# Single and paired edits to a nanobody against a bacterial DUF5615 domain-containing protein

Target, a bacterial DUF5615 domain-containing protein: MRILLDECIDRRFAKDIEGHEVLTVPQAGWAGIKNGELLSRAQLQFDTFVTMDRNLAFQQNIRQFTIAVIVLHAATNRLKDLRPLLPKLQLLLSTAPKGQVSSVGLD

Starting binder, a 124-residue nanobody (VHH): QVQLQESGGGLVQPGSSLRLSCAASGFTFDKYWMHWVRQAPGKGPEWVSSIVGDDDHANYATSVKGRFSISRDNPSKTLYLQMNSLRPEDSAVYYCAAEGLGRPPGRASEYDYRGQGTQVTVSS

Here is the predicted structure of the unmutated complex.
Amino acid sequence: MRILLDECIDRRFAKDIEGHEVLTVPQAGWAGIKNGELLSRAQLQFDTFVTMDRNLAFQQNIRQFTIAVIVLHAATNRLKDLRPLLPKLQLLLSTAPKGQVSSVGLD
Amino acid sequence: QVQLQESGGGLVQPGSSLRLSCAASGFTFDKYWMHWVRQAPGKGPEWVSSIVGDDDHANYATSVKGRFSISRDNPSKTLYLQMNSLRPEDSAVYYCAAEGLGRPPGRASEYDYRGQGTQVTVSS
Repeated sequence: MRILLDECIDRRFAKDIEGHEVLTVPQAGWAGIKNGELLSRAQLQFDTFVTMDRNLAFQQNIRQFTIAVIVLHAATNRLKDLRPLLPKLQLLLSTAPKGQVSSVGLD
Repeated sequence: QVQLQESGGGLVQPGSSLRLSCAASGFTFDKYWMHWVRQAPGKGPEWVSSIVGDDDHANYATSVKGRFSISRDNPSKTLYLQMNSLRPEDSAVYYCAAEGLGRPPGRASEYDYRGQGTQVTVSS
């Protein structure tokens, strides 16, 4: 799978995602591009967009895009709070449907 | 003109190591997302590893993690794959591939460039 990590996510987290081709938004050359335009570009090269922006589904009609969106729900964006989500994220990456938003959190 | 030329393949016994090289020319090497992809007879292409920027930004297929190590030397425009603890299932033609970053909107592509490949055979 080809995975794009949103700009706000620590790029060290990209190294923790195993078995996938992973790039961050700045590494793709898209730093600062807003969500609608970002998704329009990302869907051409990536299978899944991973973000912490909980409002993305309210701001955009995700059904129009050919990319899966996963929203991470963590207490902070610190690496120590993101890493506990890895088991659930790794499982979801193989099954997340394109054109939909899925969530990962500690419950 | 773009060229990717793989080398370092061969016939080895299980448990052996090999180091693959990919010499690149004709593009701005340090700005490309670089990949190793392998293809065994009768199977589709299988992604092995990718690297962007430097060695700290490498990713691996689960089947090779812990055994293979990707690296790049941007000044010499060379991509490497160190393959340790080789198994019969690692036997394949190994391809070097390059993919541009920050591509224009509306363009779709798997890889911009791919080499001719180098054969790796691990005896059964």

The site centred on the target's strand residues Arg2, Glu21, Val22 and Leu23, with the loops and helices around them. In the starting binder, Trp33 of CDR1 covered this centre, CDR2 and the framework met the target between Arg11 and Leu23, and CDR3 reached target Arg2, Leu23, Ala28 and Gln45. Numbering is sequential along each chain and follows no antibody scheme. All structures and binding effects were computed, and would need experiments to confirm them.

## Step 1: Gly106Trp

With Gly106Trp introduced into the binder, predicted binding stayed about the same. Gly106 in CDR3 had only grazed target Leu44, and the much larger indole found no lasting partner. Binder Asn59 gained a hydrogen bond to the backbone of target Val22, while binder Arg103 drew away from target Arg2 and Gln45. The starting design remained the running best.

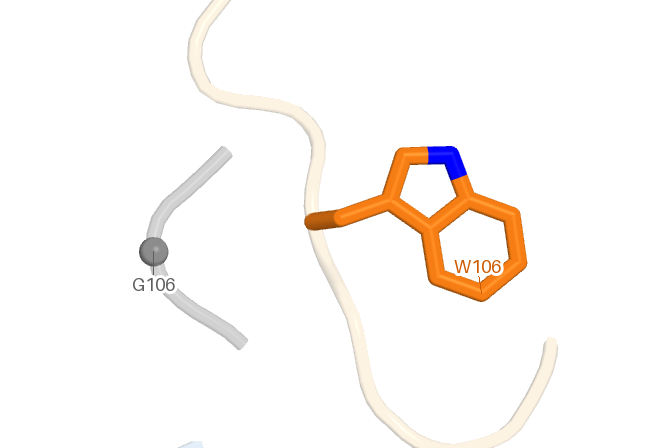
Gly106Trp, with the old binder laid onto the new pose, the old side chain gray and the new one orange; target residues, blue in close-ups, are too distant to appear here. The close-ups each come from a single predicted structure, whose polar contacts are dashed; the description keeps to bonds found in a majority of the models.

## Step 2: Trp33Leu

The Trp33Leu variant was predicted to bind the target far worse. Trp33 had rested against target Glu21, Leu23 and Phe46, and with leucine the binder could not be placed reliably. Leucine is also hydrophobic, so the loss suggested that this patch needed the breadth of the indole ring. Trp33 was kept.

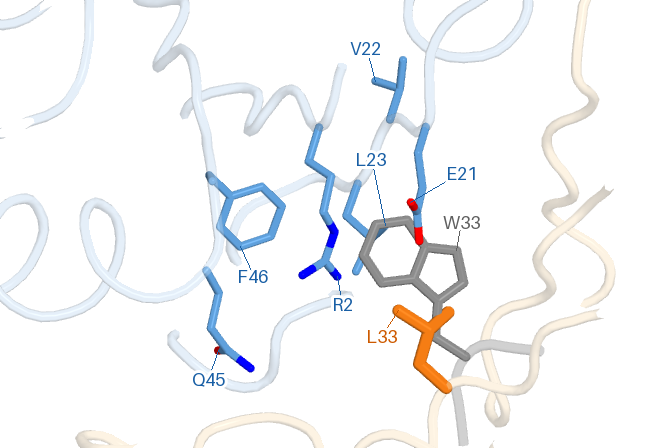
Trp33Leu beside target Arg2, Glu21, Val22, Leu23, Gln45 and Phe46.

## Step 3: Ala108Arg

With Ala108Arg, computed binding came out stronger than for the running best. Ala108 in CDR3 had brushed target Leu44, and the arginine met target Gln45 just as lightly. Binder Glu99 lost its hydrogen bond to target Gln45, and binder Arg103 no longer sat near the like charge of target Arg2. Relief of that repulsion may have helped, but it had also occurred without benefit in step 1, so the contacts did not clearly explain the gain. The edit was carried forward.

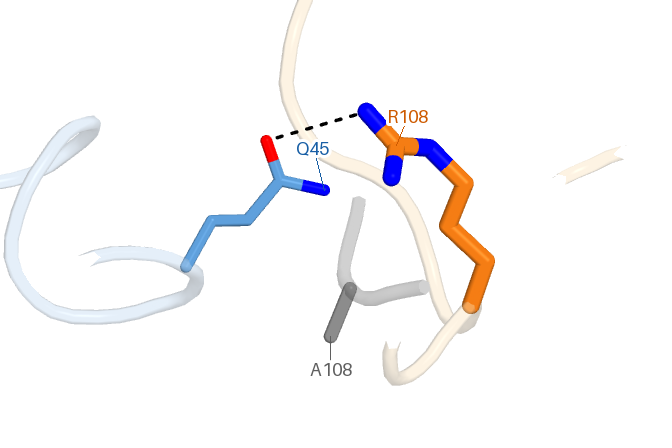
Ala108Arg near target Gln45, with the old binder laid onto the new pose.

## Step 4: Leu101Pro

Leu101Pro sharply decreased predicted affinity relative to the running best. Leu101 in CDR3 had leaned on target Ala28, and the proline variant gave no dependable model of the complex. Proline has a shorter nonpolar reach and restricts the backbone, and either could have unsettled this part of the loop. The edit was dropped.

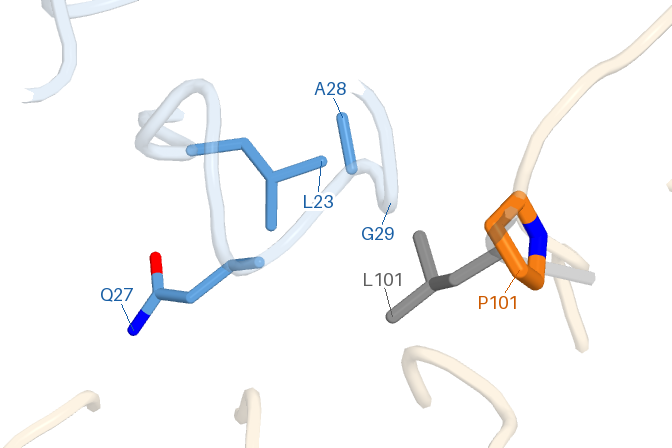
Leu101Pro laid onto the earlier design's pose, with target Leu23, Gln27, Ala28 and Gly29.

## Step 5: His57Tyr and Gly106Ala

The binder with His57Tyr and Gly106Ala was expected to bind more avidly than the running best. His57 in CDR2 had lain against target Arg11 and hydrogen-bonded to it; tyrosine did both and also reached target Lys15. Binder residue 106 had no stable contact before or after. Elsewhere, binder Glu99 and Tyr111 gained hydrogen bonds to target Gln45 and Glu21, respectively, and binder Pro104 met target Arg41.

A phenol ring suits the long aliphatic stems of arginine and lysine, while alanine could have stiffened CDR3. Neither edit could be credited alone, and both were carried forward.

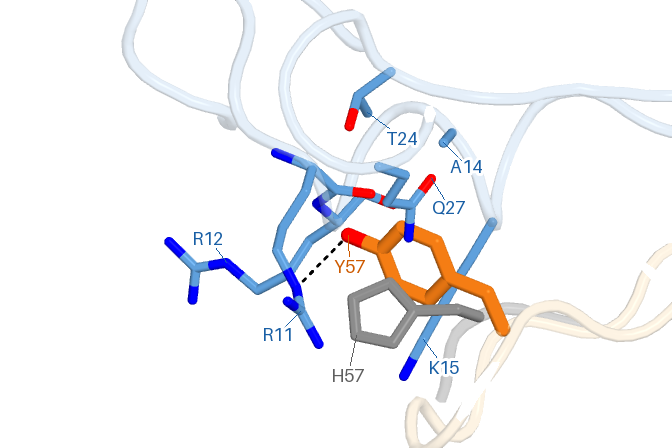
His57Tyr among target residues including Arg11, Ala14, Lys15 and Gln27.

## Step 6: Ser109Thr

When Ser109Thr was introduced, modelled binding remained about the same. Both serine and threonine at this CDR3 position only skimmed target Leu44 and Gln45. The hydroxyl was conserved, and the added methyl apparently found nothing useful to cover. Ser109 stayed in the running best.

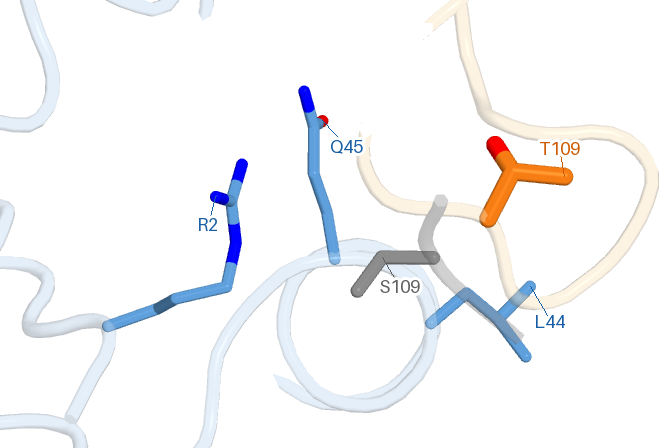
Ser109Thr with target Arg2, Leu44 and Gln45.

## Step 7: Val52Thr and Arg108Pro

The variant with Val52Thr and Arg108Pro was predicted to bind far worse. In the running best, Val52 of CDR2 lay against target Leu23 and Gln27. Binder Arg108 was by now well engaged: it hydrogen-bonded to the target backbone at Gln43 and Phe46, lay along target Leu44 and formed a salt bridge with target Asp47, despite the nearby positive charge of target Lys98.

The variant had no reliable placement. Threonine put a hydroxyl into a largely nonpolar contact and proline removed the guanidinium group, so either could have been responsible. Neither was kept.

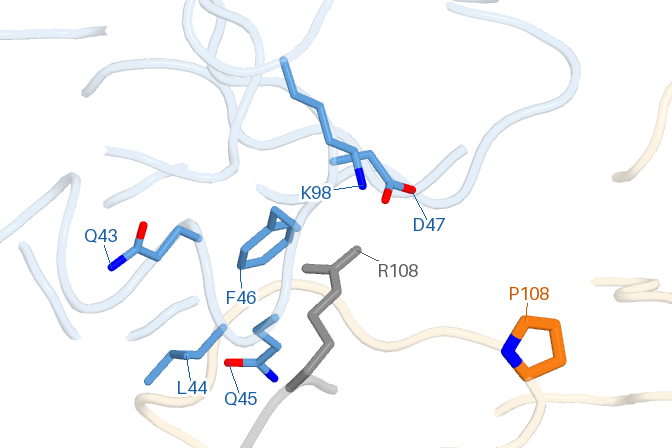
Arg108Pro laid onto the earlier design's pose, with target Gln43 to Asp47 and Lys98.

## Step 8: Gly102Trp

With Gly102Trp, predicted binding came out weaker than for the running best. The main-chain hydrogen bond from this CDR3 position to target Ala28 survived, and the indole added contact with target Gly29. However, binder Glu99 now lay close to the like charge of target Glu21. That repulsion, or the loss of glycine's backbone freedom, may have outweighed the extra contact. Gly102 was retained.

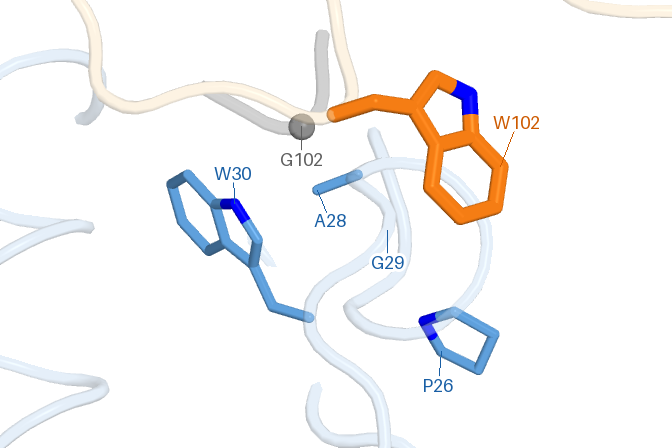
Gly102Trp beside target Pro26, Ala28, Gly29 and Trp30.

## Step 9: Val52Thr and Arg108Ala

Val52Thr together with Arg108Ala greatly decreased computed affinity relative to the running best. No trustworthy bound arrangement emerged. Alanine could not reproduce the arginine's bonds to target Gln43, Phe46 and Asp47, and threonine again brought polarity beside target Leu23. The starting design had been placed on the target with Ala108, which hinted that Thr52 contributed to the loss, although that edit was not isolated. Both edits were discarded.

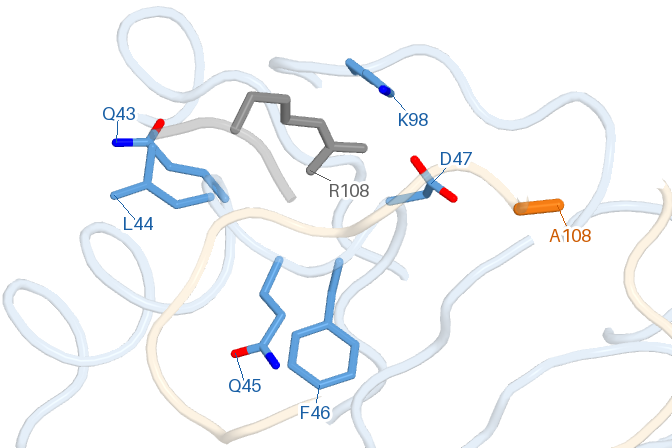
Arg108Ala laid onto the earlier design's pose, with target Gln43 to Asp47 and Lys98.

## Step 10: Asn59Tyr

The binder with Asn59Tyr was expected to bind far less avidly than the running best. Asn59 in CDR2 had hydrogen-bonded to the backbone of target Ile17 and nestled against target Val22. The tyrosine variant could not be positioned with confidence, probably because the ring was too bulky for a spot so near the target's main chain. Asn59 was kept.

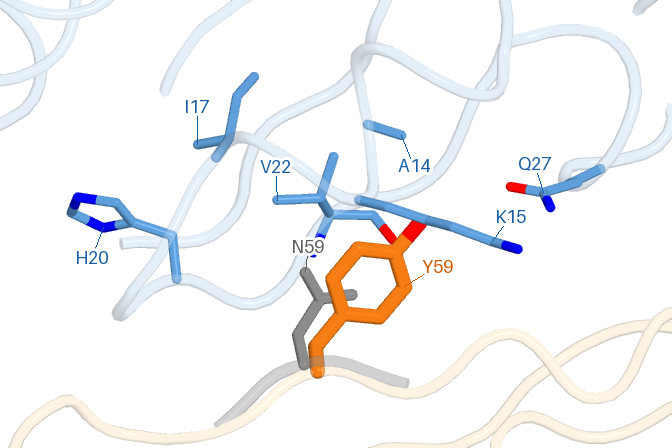
Asn59Tyr laid onto the earlier design's pose, with target residues including Ala14, Ile17, His20 and Val22.

## Step 11: Pro105Arg

When Pro105Arg was introduced, predicted binding improved greatly. Pro105 in CDR3 had rested on target Leu44 and Gln45; arginine preserved both contacts and added a hydrogen bond to that glutamine. The backbone of binder Gly100 also bonded to target Gln45, and binder Glu110 settled against target Arg2. Against these gains, binder Pro104 left target Arg41, and binder Arg108 came near the like charge of target Arg2.

Arginine seemed to suit this helix because its stem could cover nonpolar surface while its tip bonded to an amide. The edit was carried forward.

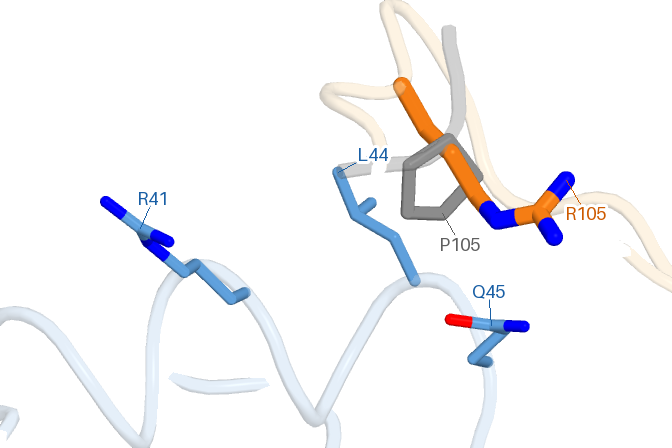
Pro105Arg with target Arg41, Leu44 and Gln45.

## Step 12: Arg105Lys

The Arg105Lys variant was computed to bind the target worse. Lysine still lay along target Leu44 and Gln45 but made no hydrogen bond there. Binder Glu110 lost its salt bridge to target Arg2, and binder His35 replaced Tyr111 as the hydrogen-bond partner of target Glu21. Because the charge was unchanged, the reach and bonding geometry of the guanidinium group appeared to matter. Arg105 was retained.

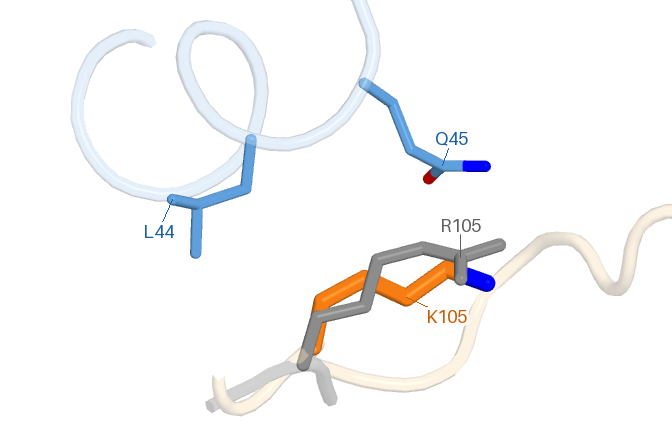
Arg105Lys beside target Leu44 and Gln45.

## Step 13: Leu101Val

With Leu101Val, modelled binding came out weaker than for the running best. Leu101 now spanned target Leu23 and Ala28, whereas valine reached only the alanine. Together with the proline result, this suggested that the position needed a nonpolar side chain long enough to bridge strand and helix. The edit was not adopted.

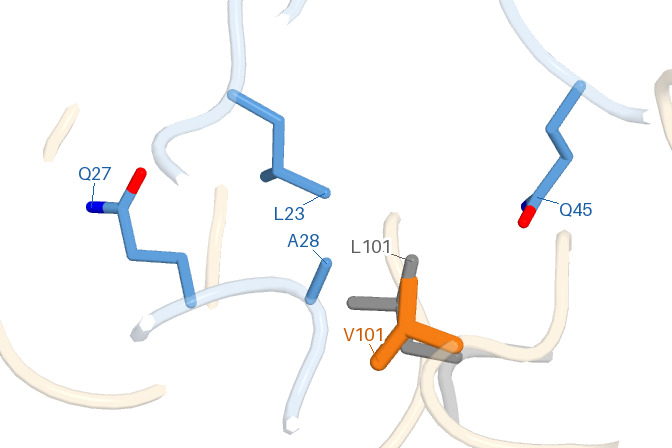
Leu101Val with target Leu23, Gln27, Ala28 and Gln45.

## Step 14: Gly100Tyr and Ser109Lys

Gly100Tyr combined with Ser109Lys decreased predicted affinity relative to the running best. Tyr100 kept the backbone hydrogen bond to target Gln45, but its ring added no contact. Ser109 had by this stage formed a main-chain hydrogen bond with target Leu44, which dwindled to a glancing contact with lysine. Binder Arg105 also lost its hydrogen bond to target Gln45, although binder Pro104 regained target Arg41. CDR3 had probably shifted along the helix, through either edit or both, and neither was kept.

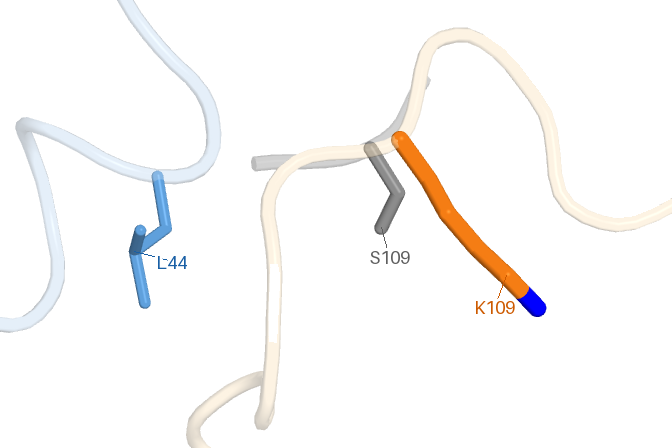
Ser109Lys near target Leu44.

## Step 15: Ser50Asp

The binder with Ser50Asp was expected to bind much less avidly than the running best. Ser50 in CDR2 had been in only marginal contact with target Glu21, yet the aspartate variant yielded no convincing complex. A likely cause was repulsion between two carboxylates in a sheltered part of the interface. Ser50 was retained.

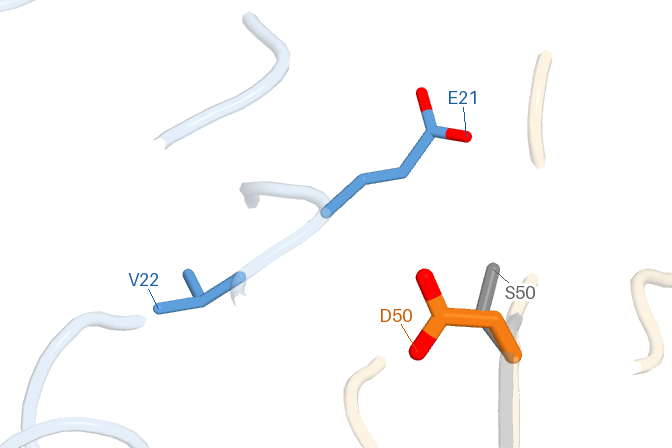
Ser50Asp laid onto the earlier design's pose, with target Glu21 and Val22.

## Step 16: Arg105Asn

When Arg105Asn was introduced, predicted binding weakened severely. Asparagine held none of the arginine's contacts with target Leu44 and Gln45. The changes extended to CDR2, where binder Asp56 and Tyr57 lost hydrogen bonds to target Lys15 and Arg11, respectively, although binder Asp55 gained a salt bridge to the latter. Asparagine can form hydrogen bonds, but it presumably lacked the nonpolar surface that proline, lysine and arginine had all offered here. The edit was dropped.

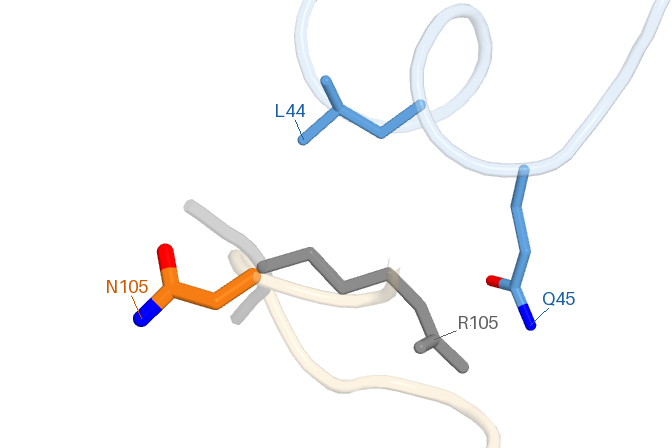
Arg105Asn with target Leu44 and Gln45.

## Step 17: Asn59Leu

The Asn59Leu variant was predicted to bind far worse. In the running best, Asn59 simply lay against target Val22, and with leucine the binder's position became uncertain. That contact alone did not explain the loss, since leucine ordinarily suits valine. Given the tyrosine result and the backbone hydrogen bonds seen in earlier models, the position appeared to need a compact polar group next to the target's main chain. Asn59 stayed.

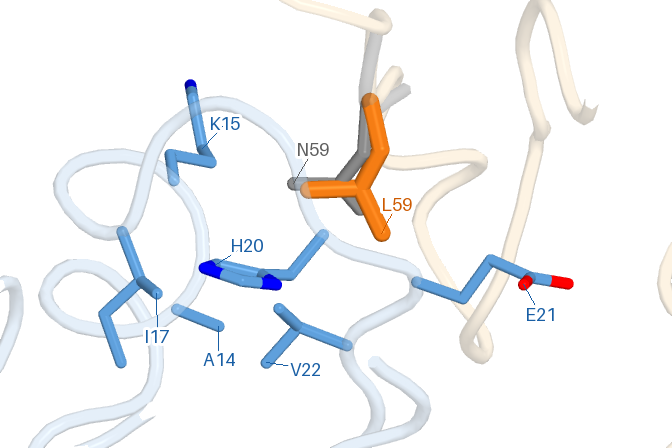
Asn59Leu laid onto the earlier design's pose, with target residues including Ala14, Ile17, Glu21 and Val22.

## Step 18: Arg108Pro

With Arg108Pro alone, computed binding came out far weaker than for the running best. Proline made no persistent contact, forfeiting the arginine's interactions with target Gln43, Leu44, Phe46 and Asp47. Binder Leu101 and Gly102 also let go of target Ala28, suggesting a wider distortion of CDR3. New contacts from binder Trp33 to target Val22 and from binder Asn59 to target Ile17 did not compensate. Proline was thus enough to cause a large predicted loss without Val52Thr, and Arg108 was kept.

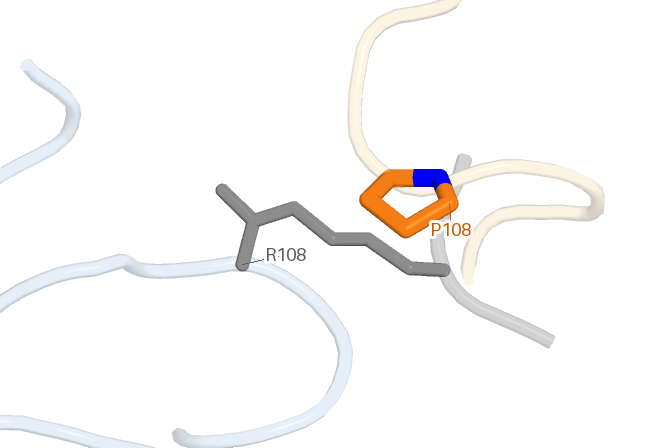
Arg108Pro with the old binder laid onto the new pose and no target residue near enough to be drawn.

## The design with His57Tyr, Pro105Arg, Gly106Ala and Ala108Arg

The overall best design was the one reached in step 11: QVQLQESGGGLVQPGSSLRLSCAASGFTFDKYWMHWVRQAPGKGPEWVSSIVGDDDYANYATSVKGRFSISRDNPSKTLYLQMNSLRPEDSAVYYCAAEGLGRPRARRSEYDYRGQGTQVTVSS

It was predicted to bind far better than the starting design, and its interface was modelled with confidence.

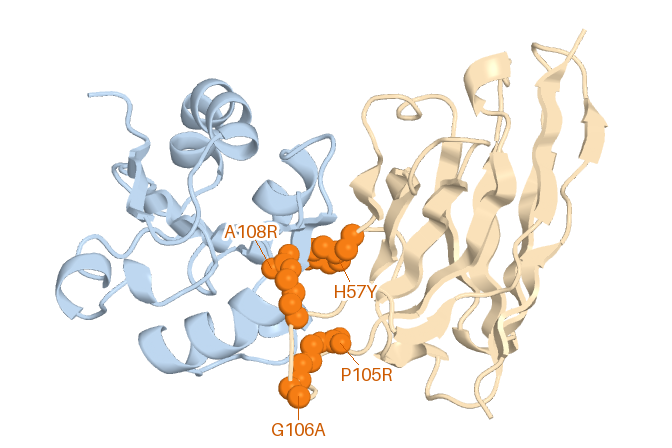
The whole final complex, with the target pale blue, the binder pale orange and the side chains that differ from the start as orange spheres.

## What the target wants from a binder

At the centre of the site, the predictions favored nonpolar cover for target Leu23 and its neighbours: a broad aromatic ring at binder position 33 and leucine's full length at 101, with valine retained at 52. Binder framework residues Trp47, Tyr60 and Lys65 held the target stretch from Glu18 to Glu21, and binder Glu99 and Glu110 paired with target Arg2, although none of these was varied.

Along the target segment from Gln43 to Asp47, the predictions favored arginine at binder positions 105 and 108, where a long stem could lie on target Leu44 while the tip made polar bonds. Lysine was an incomplete substitute at 105. In CDR2 they favored asparagine at 59 and, with the caveat that it arrived alongside Gly106Ala, tyrosine at 57 against target Arg11.

The predictions argued against an acidic residue at binder position 50 near target Glu21, bulky or hydrophobic replacements at 59, a short polar residue at 105, and proline at 101 or 108. Replacing CDR3 glycines with large aromatics brought no predicted benefit: it was neutral at 106, unfavorable at 102, and unfavorable at 100 when paired with Ser109Lys.